# Design review: a minibinder for an iron-only hydrogenase system regulator

The target was an iron-only hydrogenase system regulator from Bacillota, or possibly one domain of that protein. The site lay mostly on its β-strands, a largely hydrophobic surface bordered by charged side chains and accessible backbone groups.

Target sequence: MEKDTAKEAAKEATKLAVIAIVVECEESVRELNELLHGWSNYIIGRMGIPHRERNVSLISIAMDAPADVISALSGNLGRINGVSAKVAYSKMPQQPVR

Starting design, 78 residues: SSKIKEFLEFLRKAAEKRVGGDPKFARKIREAIAAASRRADRLEESGEPTPEEITDLKVSAVEKLNEIEEEYLEEQNS

Backbone model:
């Protein structure tokens, strides 16, 4: 909050990323939406699809943000009951599939 | 298909802005998005795409866009 320079540094070190979010508990949707609202300046697009057969919702978030902001959002998403998230951005090799 | 294409448009606009509207890199970006859009069309024509297929399409698109931006930044540093 005290760092105007942090905004400039974040702008220069930002990445495009997708966060794939699975919501298994509909009661967590309010908490999820409130969390995403706090990152709304970094979110450039969102797509949601309910998967009623498995009683889940799939949400994709497109972000333009510093890596540490993307990681912070992903970590906070993972702390919500019934919510899991995977993050993808460029050139980060995934663990090899066994 | 229109939901996936709307999502891809968000990515395209952000990626073109990040390369400062450079015509060479904007064209590469539009080509990458067009390819992702055609893949989305093929998935939907063969049936309902799975959540994994939709996610992989979006992830692959972002990976390609970030590669294009890295090329742009390398040219700016030359």
């Amino acid at each position: 909050m005290e760092k105007d320079t942090a905004k400039e540094a974040a702008k220069e070190a930002t990445k495009l990323a997708v966060i794939a979010i699975v919501v298994e508990c509909e009661e967590s949707v309010r908490e999820l939406n409130e969390l995403l609202h706090g990152w709304s300046n970094y979110i450039i697009g969102r797509m949601g699809i309910p998967h009623r057969e498995r009683n889940v919702s799939l949400i994709s978030i497109a972000m333009d943000a510093p890596a540490d902001v993307i990681s912070a959002l992903s970590g906070n998403l993972g702390r919500i009951n019934g919510v899991s998230a995977k993050v993808a951005y460029s050139k980060m090799p995934q663990q090899p599939v066994r | 298909s229109s939901k996936i294409k709307e999502f891809l448009e968000f990515l395209r606009k952000a990626a073109e802005k990040r390369v400062g509207g450079d015509p060479k890199f904007a064209r590469k970006i539009r080509e990458a998005i067009a390819a992702a859009s055609r893949r989305a069309d093929r998935l939907e024509e063969s049936g309902e795409p799975t959540p994994e297929e939709i996610t992989d399409l979006k992830v692959s698109a972002v990976e390609k866009l970030n590669e294009i931006e890295e090329e742009y930044l390398e040219e700016q540093n030359s």

Nothing was measured at the bench: the structures were predicted, and each effect was judged by how the model rated the interface.

The starting binder met the site with helices 1 and 3. On helix 1, its Phe7 lay among target residues including Val18, Met47 and Ala62, and its Arg18 formed a salt bridge with target Asp64. Helix 3 ran from target His51 to target Leu16 and Ser90. Each step edited the best design so far, and edits were carried forward only where stated.

## Helix 3 along the strands

Step 1 was N66Q in helix 3, where binder Asn66 hydrogen-bonded to the backbone of target Leu16 and touched target Ser90. The variant was a poorer predicted binder. The model could not place it reliably, so its contacts were unknown. Glutamine carries the same amide one carbon farther out, which may have spoiled the hydrogen-bond geometry.

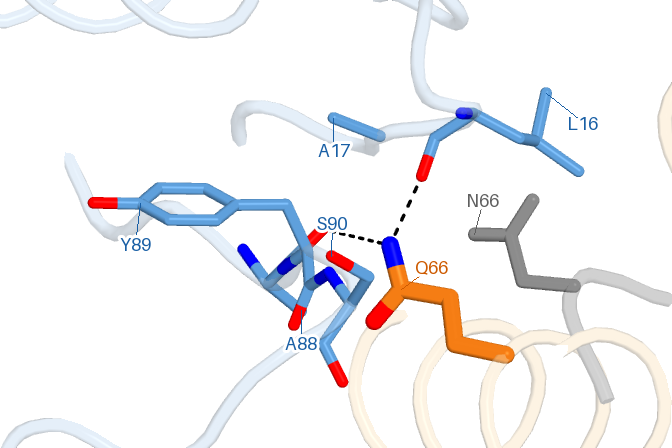
N66Q, with the old side chain in gray, the new one in orange, and target residues including Leu16, Tyr89 and Ser90 in blue. Each close-up shows one of several predicted models, with close polar atoms joined by dashes; only those that persist from model to model count as bonds in the text.

Step 2, T55A, changed a helix 3 threonine that only grazed target Ala20. This design was predicted to bind more weakly. Its position on the target was also uncertain, and the loss of so light a contact offered little explanation.

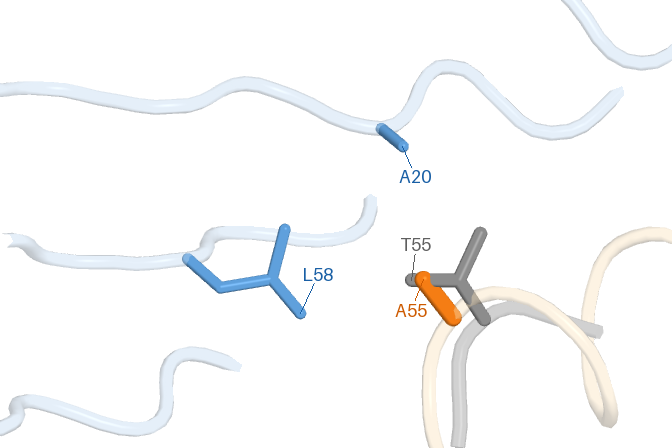
T55A beside target Ala20 and Leu58.

Step 3 made two edits in helix 3, P51I+K58Y. Binder Pro51 had rested against target His51, while binder Lys58 touched target Met47 and hydrogen-bonded to target Ser60. The result was expected to be a much stronger binder, and both edits were carried forward. The new Ile51 reached target Val22, His51, Val56 and Leu58, and the new Tyr58 touched target Ser60 without the hydrogen bond. On helix 1, Leu11 and Ala14 gained contacts with target Val18 and Leu16, respectively, though Ile4 left target Met47. Better hydrophobic burial by the isoleucine was a plausible reason, but neither edit was tested alone.

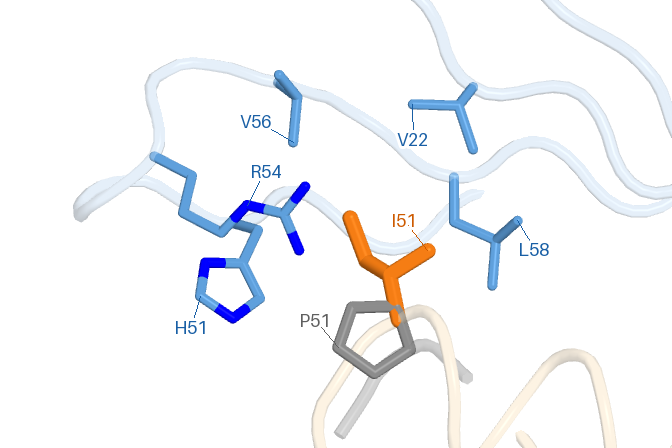
P51I among target Val22, His51, Val56 and Leu58.

## The Met47 and Val18 patches and the binder's outer surface

Step 4 was K3P+V62A. Binder Lys3, in helix 1, lay against target Met47 and Ile49 and hydrogen-bonded to the backbone of target Gly48. Binder Val62, in helix 3, sat among target Leu16, Ala17, Val18 and Ala88. By the model, the variant was far less likely to bind. The proline kept only target Ile49, and the alanine just brushed target Val18, so the loss probably reflected thinner contact on both helices.

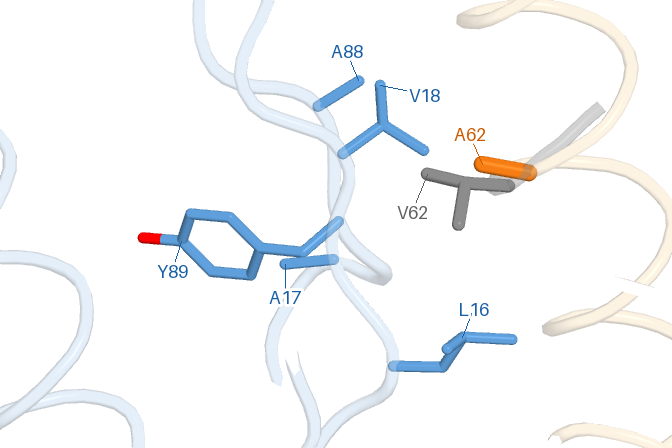
V62A with target Leu16, Ala17, Val18 and Ala88.

Step 5, E52I+L73F, altered two helix 3 residues that had no consistent contact with the target. It gave a much poorer predicted binder. Neither new side chain engaged the target. Binder Ala14 lost target Leu16, and binder Asn66 lost a hydrogen bond to the backbone of target Tyr89 that had appeared in step 3. These indirect shifts did not clearly explain so large an effect.

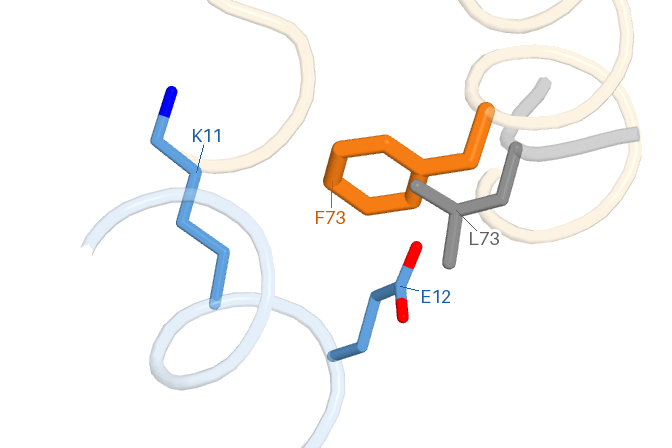
L73F with target Lys11 and Glu12.

Step 6 made V62A alone, shortening the valine that touched target Leu16, Ala17, Val18 and Ala88. The design was expected to be a weaker binder. Of those partners, alanine retained only Val18, suggesting that valine's branched side chain was needed to fill this spot. The drop was smaller than in step 4, which implied that K3P had added a cost there.

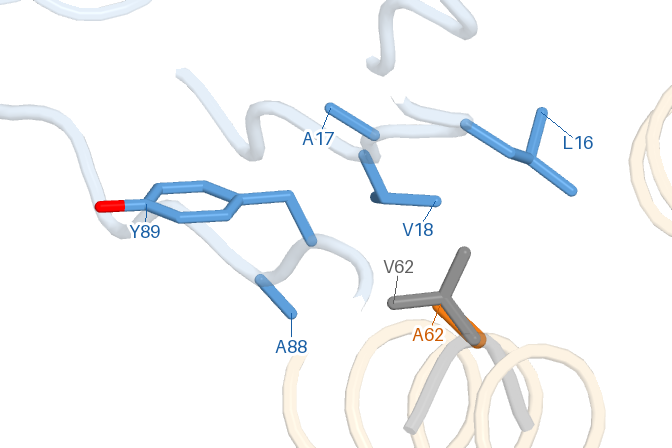
V62A near target Leu16, Val18, Ala88 and Tyr89.

Step 7 was K3Y+P49R. Binder Lys3 contacted the target from Met47 to Ile49, and binder Pro49, in a loop, lightly touched target His51. The variant was predicted to bind much more weakly. The tyrosine touched only target Ile49, and the arginine found no lasting partner. Both replacements of Lys3 had thus lost target Met47 and the bond to target Gly48. This suggested a role for lysine's long chain and terminal amine, although each replacement came with a second edit.

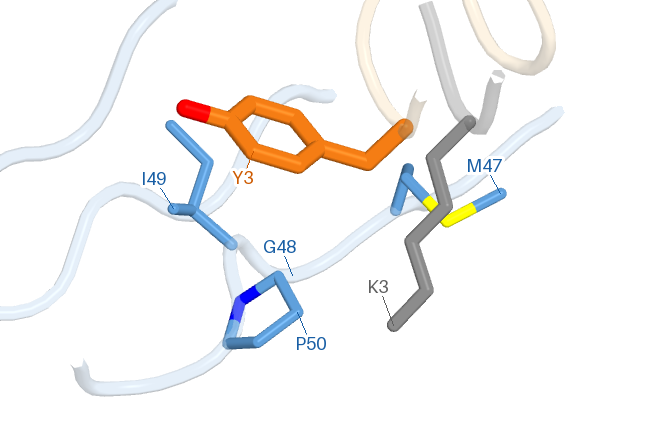
K3Y beside target Met47, Gly48, Ile49 and Pro50.

Step 8, S37D, replaced a helix 2 serine that had no regular partner on the target. A poorer predicted binder resulted. The aspartate also stayed clear of the interface, while target Leu16 exchanged its contact with binder Ala14 for one with binder Leu65. The contacts gave no clear cause, though aspartate's low helix propensity may have mattered.

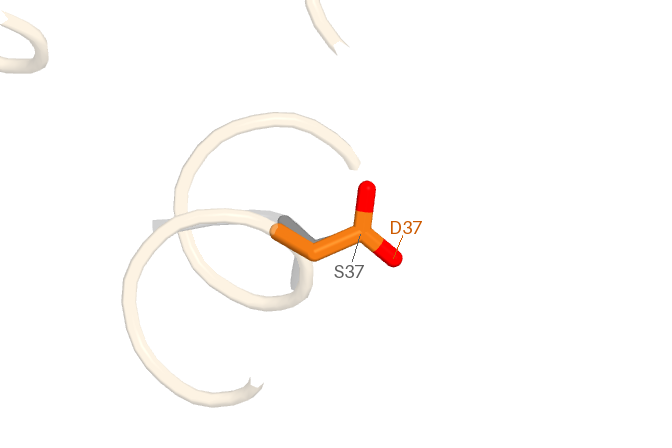
S37D, with no target residue close enough to be drawn.

## The middle of the site and its polar edge

Step 9 was F7Y+G20D. Binder Phe7 was surrounded by target Val18, Met47, Ser60, Ile61 and Ala62, and binder Gly20, in a loop, skimmed target Lys11. The model rated this design far less likely to bind. The tyrosine hydrogen-bonded to target Ser60 and the backbone of target Ile61 and Ala62, and the aspartate formed a salt bridge with target Lys11. However, binder positions 7 and 11 both lost target Val18, and the bonds to target Gly48 and Tyr89 disappeared. Accommodating the hydroxyl may have shifted the binder at a cost greater than the new polar contacts repaid, but the two edits were not separated.

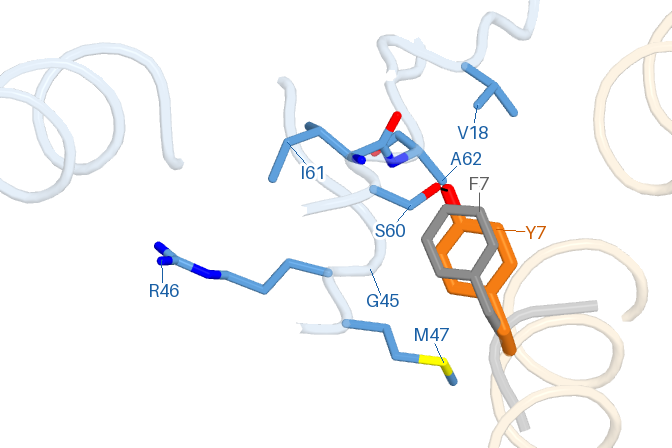
F7Y among target Val18, Met47, Ser60, Ile61 and Ala62.

Step 10, N66V+E67W, changed neighbours in helix 3. Binder Asn66 bonded to the backbone of target Leu16 and Tyr89, whereas binder Glu67 had no persistent contact. This variant was expected to be a weaker binder. The valine touched target Ser90, and the tryptophan made only glancing contact with target Lys91. Valine's side chain cannot form hydrogen bonds, and their loss probably outweighed the contacts added elsewhere along the helix.

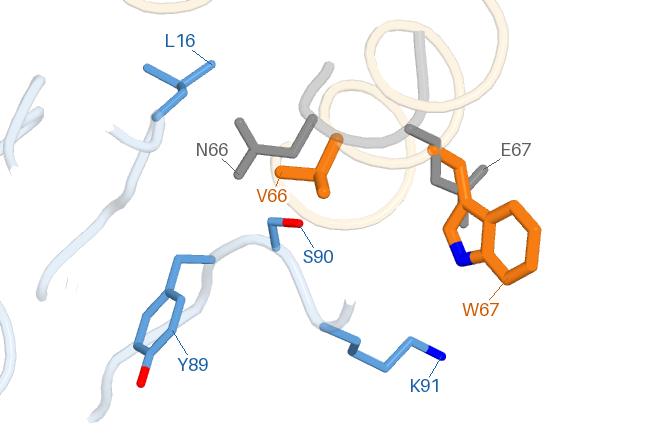
N66V+E67W with target Leu16, Tyr89, Ser90 and Lys91.

In step 11, F7L replaced the ring lying among target Val18, Met47, Ser60, Ile61 and Ala62. The design was predicted to bind more weakly. Leucine contacted target Gly45, Arg46, Met47 and Ala62 but no longer reached Val18, Ser60 or Ile61. Hydrophobicity alone seemed insufficient here, and together with step 9 this pointed to a preference for a large ring with no polar tip.

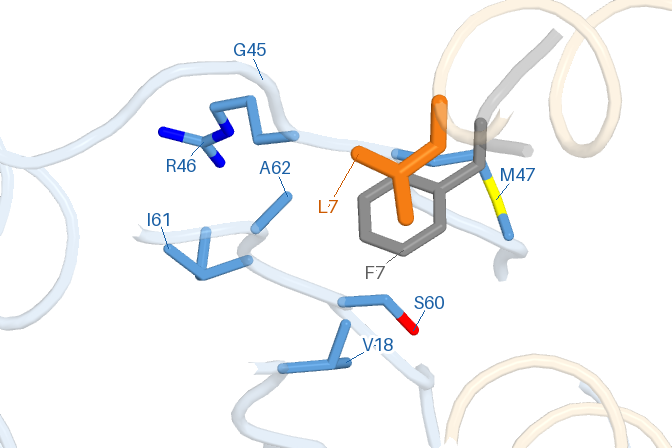
F7L with target Val18, Gly45, Arg46, Met47 and Ala62.

Step 12 was Y58I, at the helix 3 tyrosine that leaned against target Ser60. It produced a better predicted binder, and the edit was carried forward alongside P51I. The new Ile58 contacted target Val18 and Met47. On helix 1, Ile4 regained target Met47, and Phe7 added target Gly45 and Arg46. A compact nonpolar side chain probably suited this hydrophobic patch better than tyrosine and left room for helix 1 to settle.

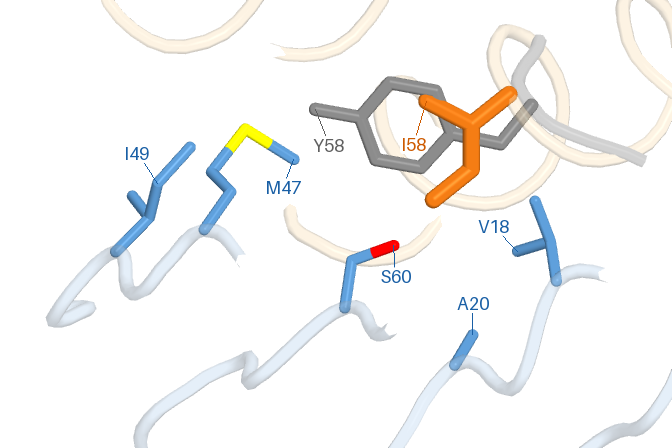
Y58I among target Val18, Ala20, Met47, Ile49 and Ser60.

## The flanks of helices 1 and 3

Step 13, I4V+F10L, edited helix 1, where Ile4 touched target Met47 and Phe10 covered target Ile44 and Gly45. By the model, the variant was less likely to bind than the best design so far. The valine kept target Met47, but the leucine scarcely reached the ring's former partners, and binder Val62 lost target Leu16 and Ala88. Reduced coverage at position 10 was a plausible cause, though I4V could have contributed.

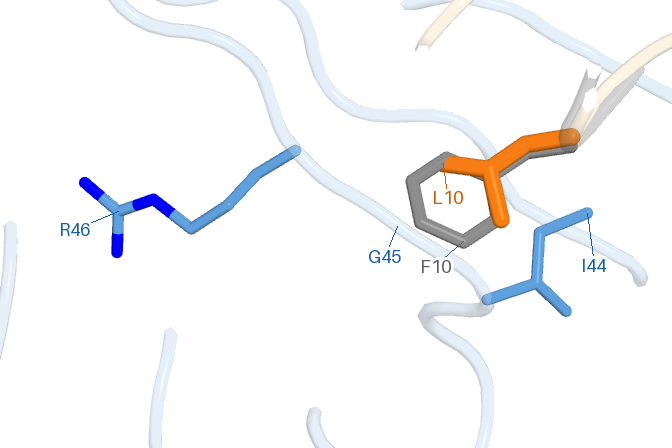
F10L beside target Ile44, Gly45 and Arg46.

Step 14 was K17Q+V59M. Binder Lys17, in helix 1, brushed target Lys11, and binder Val59, in helix 3, lay against target Lys86 and Ala88. Predicted binding was essentially unchanged, and the edits were not kept. The glutamine had no stable contact, while the methionine held both of valine's partners and added target Val87. Both positions appeared tolerant, unless opposing effects had cancelled.

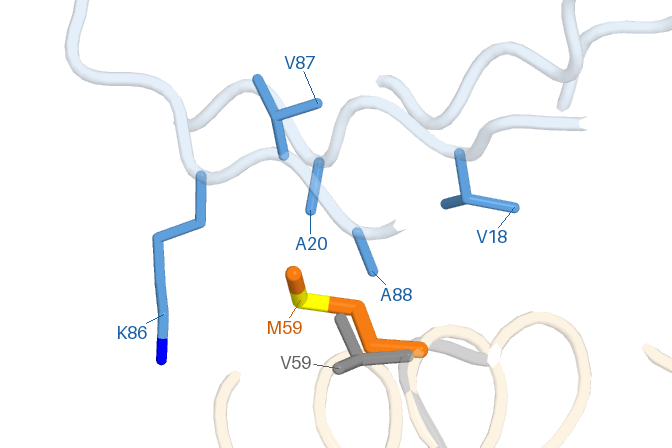
V59M with target Lys86, Val87 and Ala88.

Step 15 made I54V+T55K in helix 3. Binder Ile54 contacted target Ile49 and Leu58, and binder Thr55 lay just within reach of target Ala20, Leu58 and Lys86. The design was expected to be a much weaker binder. The valine kept both partners, and the lysine pressed against target Ala20 and Leu58. Elsewhere, binder Phe7 lost target Gly45, binder Phe10 lost target Ile44, and the bond to target Tyr89 was gone. A long, positively charged side chain may have fitted badly on a nonpolar patch beside target Lys86, although its effect was not isolated.

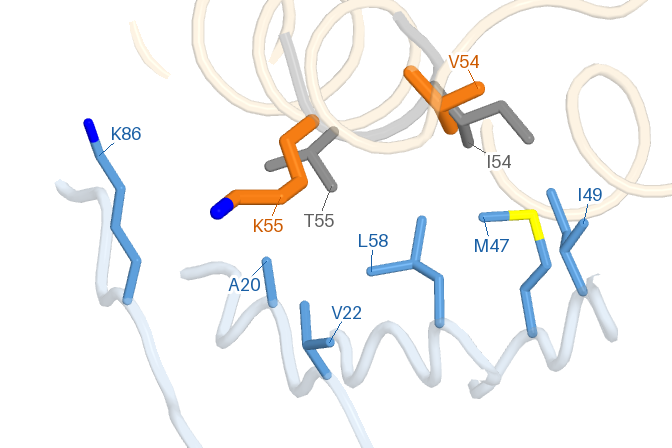
I54V+T55K near target Ala20, Ile49, Leu58 and Lys86.

Step 16 was F10M+E48V. Binder Phe10 lay over target Ile44 and Gly45, and binder Glu48, in a loop, grazed target Pro50. The pair made a poorer predicted binder. The methionine kept only target Gly45, the valine made no lasting contact, and the bond to target Tyr89 was again lost. As in step 13, a flat ring seemed to cover this stretch of strand better than an aliphatic chain, with the same caveat of a second edit.

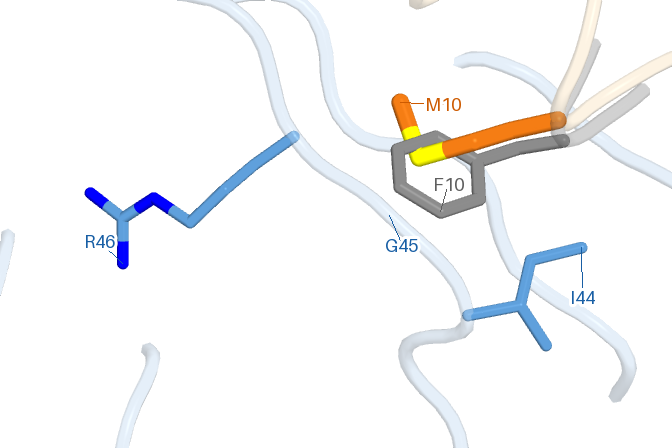
F10M beside target Ile44, Gly45 and Arg46.

Step 17 was K17E+N66P. Binder Lys17 lightly touched target Lys11, while binder Asn66 bonded to the backbone of target Leu16 and Tyr89 and rested against the latter. The variant was predicted to bind far more weakly. The glutamate did not engage the target, the proline touched only target Ser90, and binder Val62 lost target Leu16. Proline could not replace the amide's hydrogen bonds and may also have distorted helix 3. A cost from the charge reversal at position 17 could not be excluded.

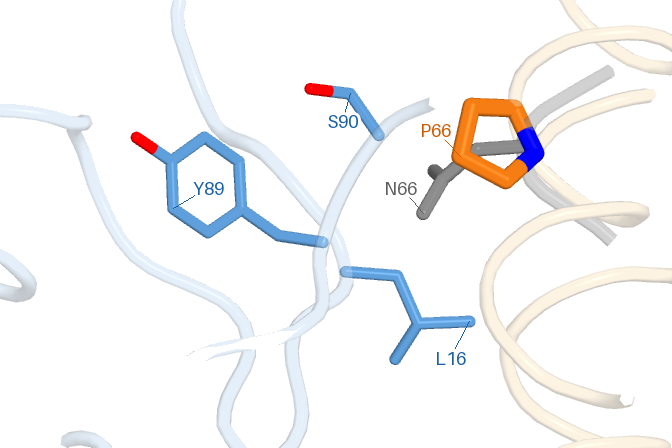
N66P with target Leu16, Tyr89 and Ser90.

## The interface as a whole

The best design overall came from step 12 and differed from the start by P51I+K58I. It was expected to be a much stronger binder than the starting design, and its interface was modelled with confidence.

Final sequence: SSKIKEFLEFLRKAAEKRVGGDPKFARKIREAIAAASRRADRLEESGEPTIEEITDLIVSAVEKLNEIEEEYLEEQNS

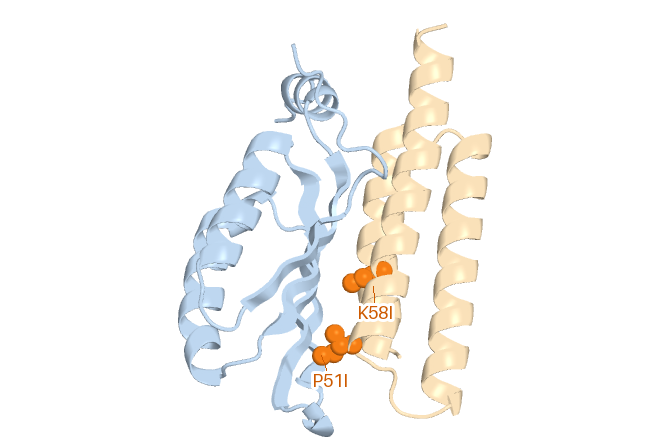
The final complex, with the target in pale blue, the binder in pale orange, and the side chains changed by P51I+K58I as orange spheres.

The predictions favored two helices laying closely fitted nonpolar side chains across the target's strands. On binder helix 1, that meant phenylalanine at position 7, among target Val18, Met47 and Ala62, and probably another at position 10, over target Ile44 and Gly45. On helix 3, it meant branched aliphatic residues: Ile51 and Ile54 by target Leu58, Ile58 against target Val18 and Met47, and Val62 among target Leu16, Val18 and Ala88.

Around this core, the favored design kept polar anchors. Binder Asn66 bonded to the backbone of target Leu16 and Tyr89, and binder Lys3 to that of target Gly48. Binder Arg18 engaged target Thr14 and Asp64, but it was never edited, so its importance remained untested. Binder positions 17 and 59 appeared to allow some variation.

The predictions disfavored smaller side chains at binder positions 7 and 62, and every replacement tried for Asn66. Position 55 fared best as threonine, ahead of designs carrying alanine or lysine. Paired edits argued more tentatively against tyrosine at position 7 and proline at position 3 or 66. Extra hydrogen bonds and salt bridges did not ensure a better predicted binder when core packing shifted, and even edits away from the interface carried a predicted cost.